The target was a Roadblock/LAMTOR2 domain-containing protein from Nitrososphaera sp.

Target sequence: MDLVTREYESLCEGVAGLAPSIIVSAVLSRGKVLASRVRPGIFIPEGKALDKILLQLDLLVGIPRTNEKAFGKVGYVVVNHGSGDHILFPLEGGHVMVVSVAGPYTHQLIQNVQRAIQDVAVRTGQSRS

Starting binder sequence: FVDQYDYSGMDDFEQLAFEVMLEFLMAATGNKEIVPKEYKKLKKAWEKNGLDGAFDQFYKFFQ

Predicted complex (target, then binder):
């Protein structure tokens, strides 16, 4: 297991602990899971159904990144569903962090996740700006 | 409709990724017709650089 994967596993664990409303934290590369934490007892689709959802979320983040020269870096994307939100954070290397939340949250949660992501980028030399 | 495209040489995940990409492109055109020109560009990019190439080509459609 390389340094980046180990750091992503630690990131998912740390983010899962930021709020009780977080039911999933995961890091994706091209729709594939590099690291994840799922709250025990939560139903998650499996197999092809899960793969399709994760591909959709990965692609959904990448589209607005094509406009970063005009509007600056994408900070996050929210997909709001009746059962909860997927909050999507672009990472270095074209990776994506997914934070799924069942229940209300404040912008402070988003800022805390962004801070945790930045700490990983520094530790792994993926560098910020 | 996405099942009518030739996915030979791809594993199951790559085929699913192409299907999802094509579904996005069909939604962007109002679910009109199949987009064979876009499919050919995605396939060519995949032949050259694998799934990463397909993703890069997909984003070019939105630039």

All structures and binding outcomes below were computed, and none was measured experimentally.

## Variant 1: F13Q and V20M

Taken together, the binder mutations F13Q and V20M were predicted to bind the target far less tightly than the parent sequence, here the starting design. In the parent's first helix, F13 lay against target G31, K32, D51 and L55, and V20 against target Q56 and L59. The variant could not be placed reliably on the target, and neither mutation could be singled out as the cause.

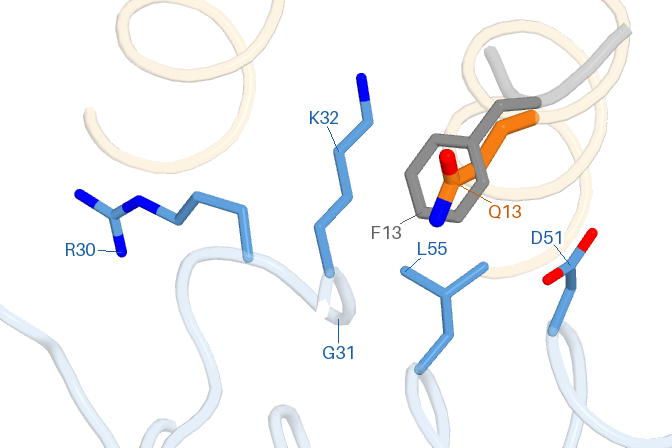
F13Q beside target R30, G31, K32, D51 and L55, with the old side chain gray, the new one orange and target residues blue. Each close-up shows one of several predicted models, with close polar atoms joined by dashes; the discussion ignores those that don't recur across predictions.

## Variant 2: V20Y

The modelled complex with the V20Y variant was far weaker than that of the parent sequence. Tyrosine reached target K52 and L55 as well as Q56 and L59, and hydrogen-bonded to Q56. Binder Y59 also gained target T66. However, binder L16 lost target K48, M21 lost L59, and E23 lost its salt bridge to K52. The bulky ring probably displaced the neighbouring helix surface.

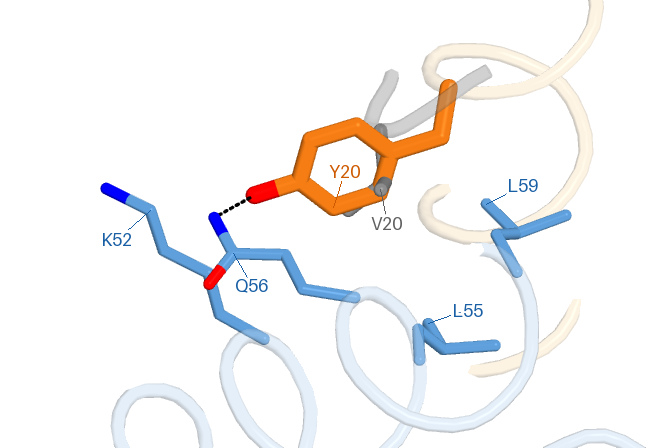
V20Y beside target K52, L55, Q56 and L59.

## Variant 3: F18V

With F18V installed, the design was predicted to be a better binder. Neither residue at this first-helix position touched the target consistently, so the contacts did not explain the gain. F18V was carried into the parent sequence.

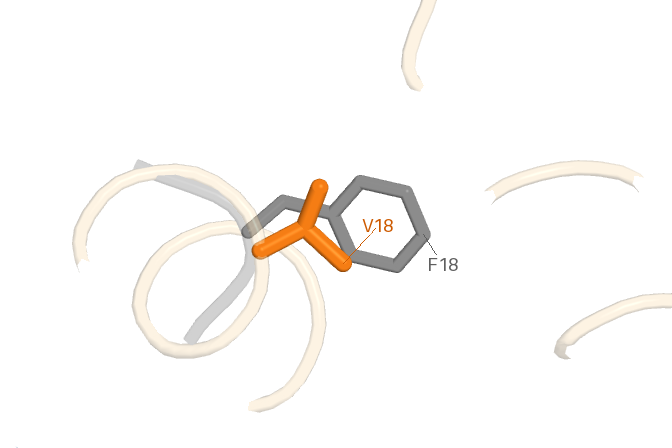
F18V, with no target residue close enough to draw.

## Variant 4: F55L

When F55L was introduced, predicted binding declined. In the binder's third helix, F55 had spanned target R30, L55 and L59, whereas leucine reached only R30. Binder F13 also lost target G31, and V20 and M21 lost target L59. The larger ring appeared necessary to reach the target's leucines and support the packing around them.

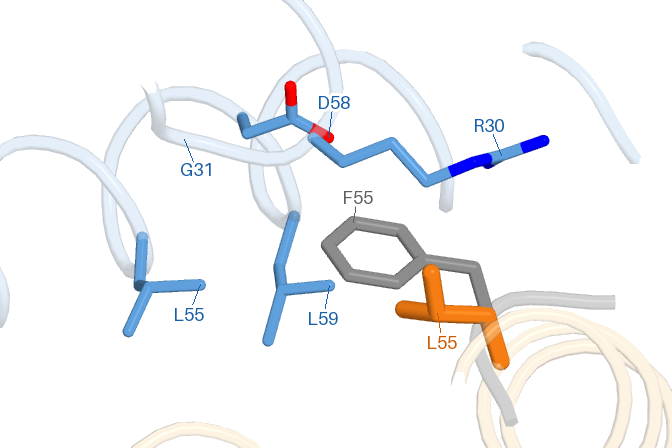
F55L beside target R30, G31, L55, D58 and L59.

## Variant 5: F13Y and M26L

Computed binding after F13Y and M26L was improved. Y13 kept the contacts with target K32, D51 and L55, gave up G31, and formed hydrogen bonds to the backbone of target R30 and K32. Position 26 had no stable target contact before or after. The added hydroxyl offered a plausible explanation, but its effect was not separated from that of M26L. Both mutations entered the parent sequence.

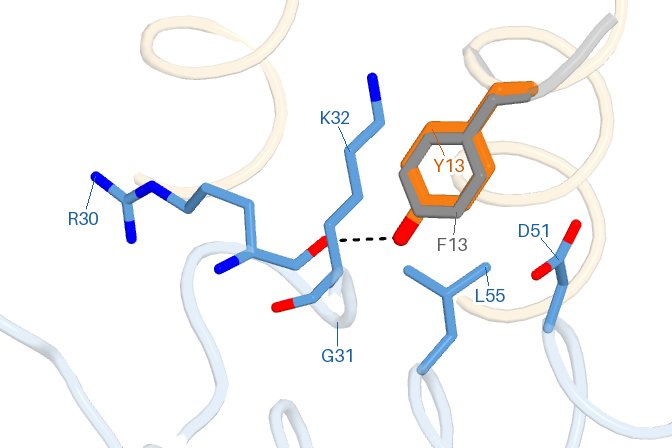
F13Y beside target R30, G31, K32, D51 and L55.

## Variant 6: Y13H, K32L and F62Y

The variant combining Y13H, K32L and F62Y was expected to bind about as tightly as the parent sequence. H13 retained the hydrogen bond to the target's R30 backbone and exchanged the one to K32 for one to D51. Y62, in the third helix, added target T66 to the existing I63 contact. Binder position 32, in the second helix, stayed off the interface. Nearby gains and losses may have offset one another, and the parent was retained.

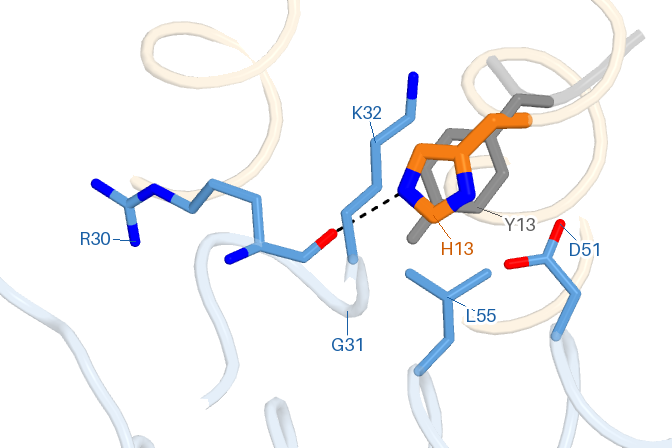
Y13H beside target R30, G31, K32, D51 and L55.

## Variant 7: D12E

The modelled complex with the D12E variant was about as tight as the parent's. The mutation lengthened an acidic side chain in the first helix, and neither form engaged the target consistently. It was not kept.

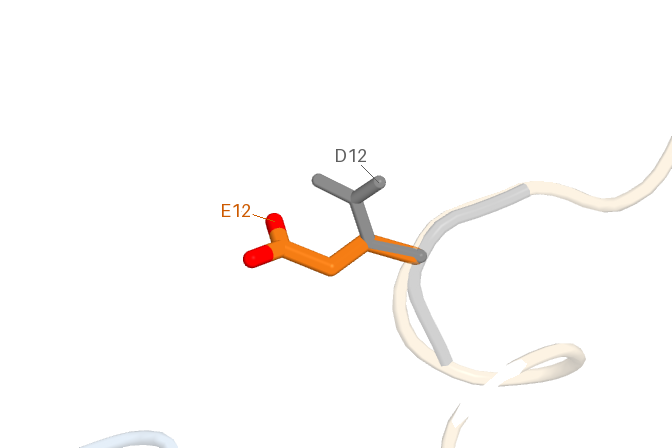
D12E, with no target residue within drawing range.

## Variant 8: D12E and F62Y

With D12E and F62Y installed, the design was predicted to be a roughly equivalent binder. E12 again made no lasting contact, while Y62 touched target T66 as well as I63. Since D12E alone had been neutral, the extra reach of tyrosine seemed to add little here. The parent sequence was unchanged.

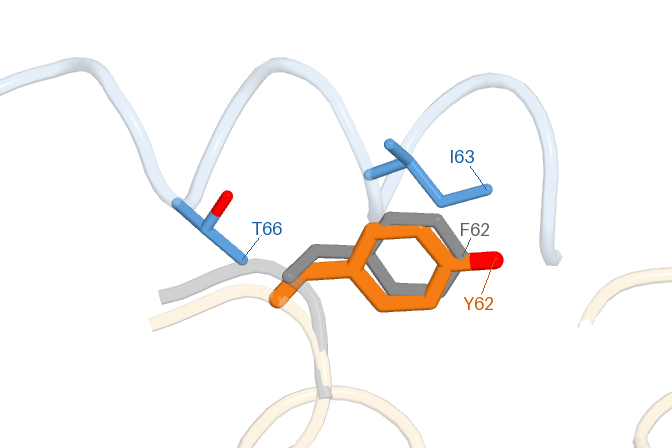
F62Y beside target I63 and T66.

## Variant 9: Y13L, L51K and F62H

When Y13L, L51K and F62H were introduced, predicted binding fell sharply, and no dependable binding arrangement emerged. Leucine could not supply the side-chain hydrogen bonds of Y13. Lysine put a positive charge where binder L51 had grazed target R30, and histidine put a more polar ring where F62 had met target I63. Any of these could have contributed.

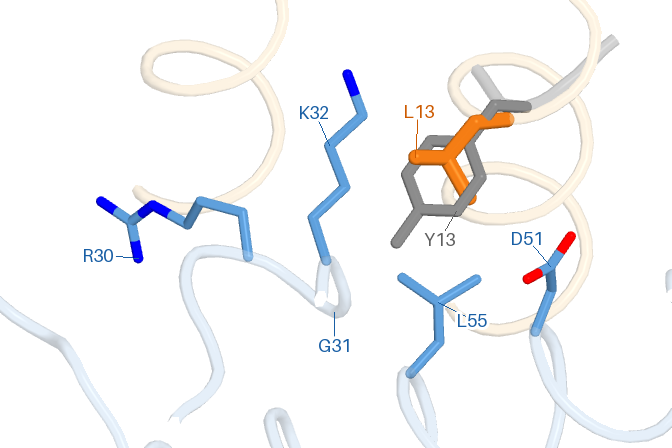
Y13L beside target R30, G31, K32, D51 and L55.

## Variant 10: Y13H, N31S and F62Y

Computed binding after Y13H, N31S and F62Y was essentially unchanged. H13 hydrogen-bonded to the target's R30 backbone and rested against G31, K32 and L55. Y62 reached target I63 and T66, and binder V20 gained target K52. Binder position 31, in a loop, made no persistent contact. Histidine again appeared a workable substitute for tyrosine, but the mutations were not kept.

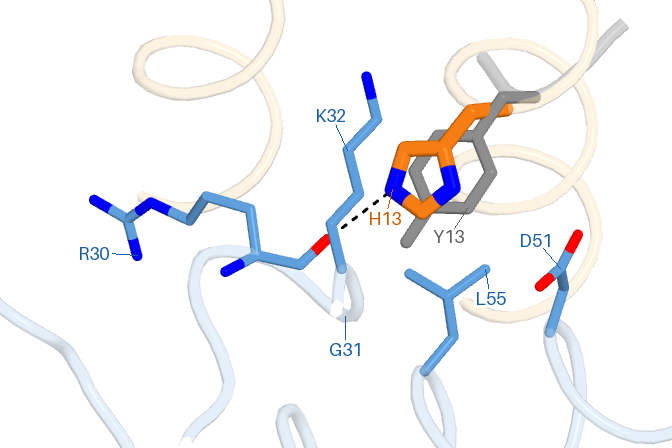
Y13H with target R30, G31, K32, D51 and L55.

## Variant 11: M21I

Taken alone, M21I was predicted to make binding less tight than in the parent sequence. Both side chains touched target L59 from the first helix, so the contacts did not account for the decline. Flexible, unbranched methionine may have fitted this space better than beta-branched isoleucine.

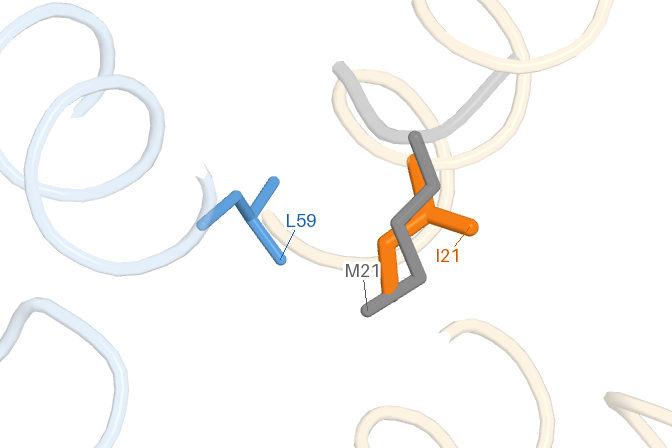
M21I beside target L59.

## Variant 12: Y13H, P36K and F62Y

The modelled complex with the Y13H, P36K and F62Y variant was tighter than the parent's. H13 and V20 made the same contacts as in variant 10. Y62 met target I63 and T66, and now also formed a backbone hydrogen bond with T66.

Position 36, in the binder's second helix, had no stable target contact as either residue. Y13H and F62Y had been neutral alongside K32L or N31S, which suggested an indirect contribution from P36K, perhaps because removing proline favored the helix. P36K was not tested alone, however. All three mutations entered the parent sequence.

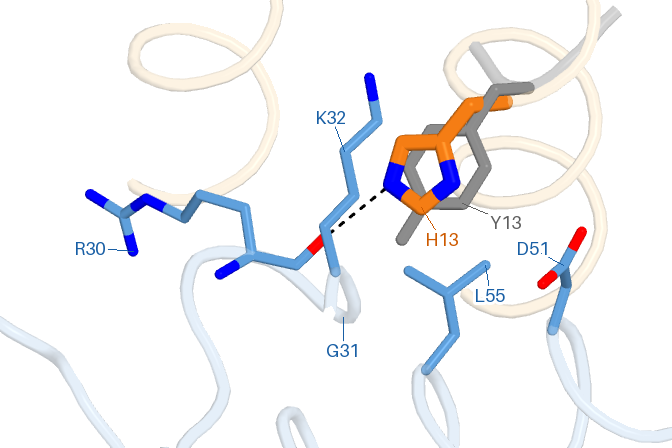
Y13H among target R30, G31, K32, D51 and L55.

## Variant 13: M21R, L51V and Y59H

With M21R, L51V and Y59H installed, the design was predicted to be a far poorer binder, and its position on the target was uncertain. In the parent, M21 had contacted target L59, L51 had contacted R30, and Y59 had covered L59, G62 and I63. A charge next to target L59 and shorter side chains at the other sites were all plausible liabilities, but their effects were not separated.

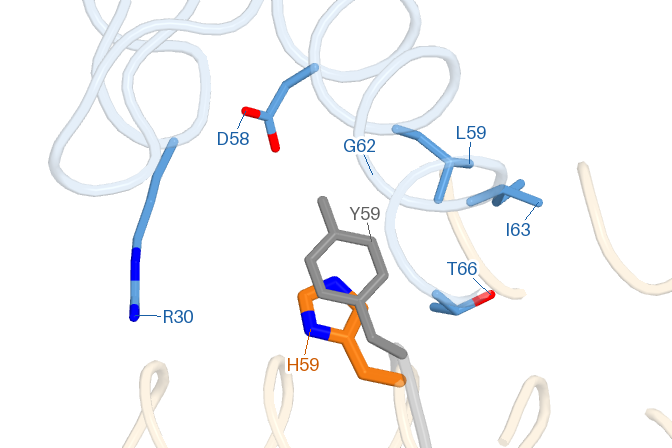
Y59H beside target R30, D58, L59, G62, I63 and T66.

## Variant 14: L16W

When L16W was introduced, predicted binding declined steeply. L16, in the first helix, had nestled among target K48, D51, K52 and L55. Tryptophan kept the last three and replaced the K48 packing with a hydrogen bond to its backbone, while binder V20 lost target K52. As with V20Y, a new hydrogen bond apparently could not compensate for excess bulk on this helix face.

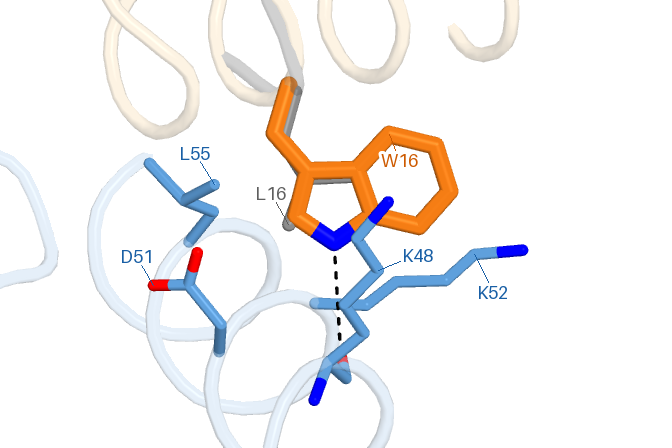
L16W beside target K48, D51, K52 and L55.

## Variant 15: E23R and F55N

Computed binding after E23R and F55N was greatly reduced, and no credible bound structure was obtained. E23R reversed the charge that had paired with target K52. F55N put a small polar group in place of the ring spanning target R30, L55 and L59. The earlier F55L result made position 55 a likely contributor, though charge repulsion could also have mattered.

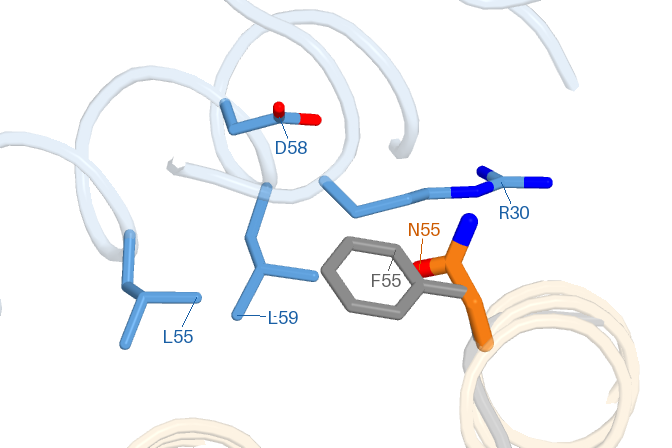
F55N, with the variant laid onto the earlier design's pose, beside target R30, L55, D58 and L59.

## Variant 16: Y59S

Taken alone, Y59S was expected to bind less tightly than the parent sequence. From the third helix, Y59 had covered target L59, G62 and I63, whereas serine only brushed G62 and T66. Binder F24 and F58 also lost target I63, and Y62 lost its packing against T66. The ring probably helped seat this whole aromatic cluster.

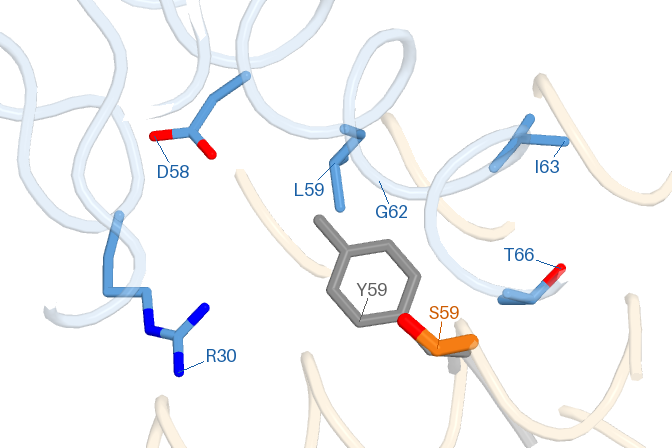
Y59S beside target R30, D58, L59, G62, I63 and T66.

## Final design and target preferences

Variant 12 was the best design overall, differing from the start by F13H, F18V, M26L, P36K and F62Y. It was predicted to bind far better than the starting design, with a confidently modelled interface.

Final binder sequence: FVDQYDYSGMDDHEQLAVEVMLEFLLAATGNKEIVKKEYKKLKKAWEKNGLDGAFDQFYKFYQ

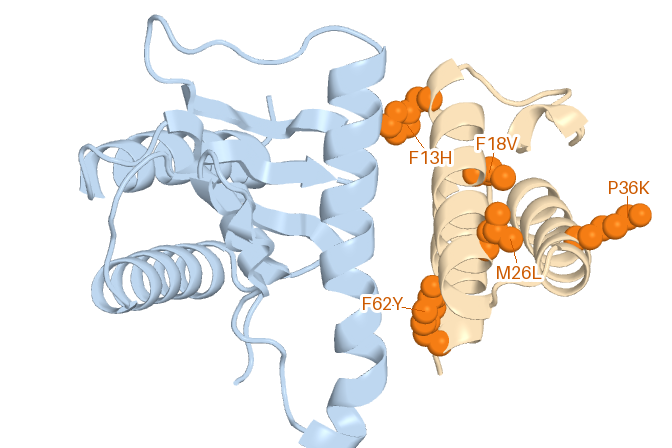
The final complex, with the target pale blue, the binder pale orange and side chains that differ from the start as orange spheres.

The predictions favored close hydrophobic coverage of the target helix bearing L55, L59 and I63. On the binder's first helix, this meant compact aliphatic residues at 16 and 20, with A17, M21 and F24 alongside. On the third helix, they favored large aromatic rings at 55 and 59, accompanied by F58 and either phenylalanine or tyrosine at 62.

At the edges, the best-scoring designs had a hydrogen-bonding ring, tyrosine or histidine, at position 13 to reach the target's R30 backbone. They also kept acidic residues facing the target's positive charges: E23 opposite K52, and D52 and D56 opposite R30, although none of these salt bridges was tested in isolation.

The predictions argued against bulky aromatics at 16 or 20, isoleucine at 21, and smaller side chains at 55 or 59. Combinations that placed positive charge near target R30, K52 or L59 were also disfavored, though the charge was never the only change.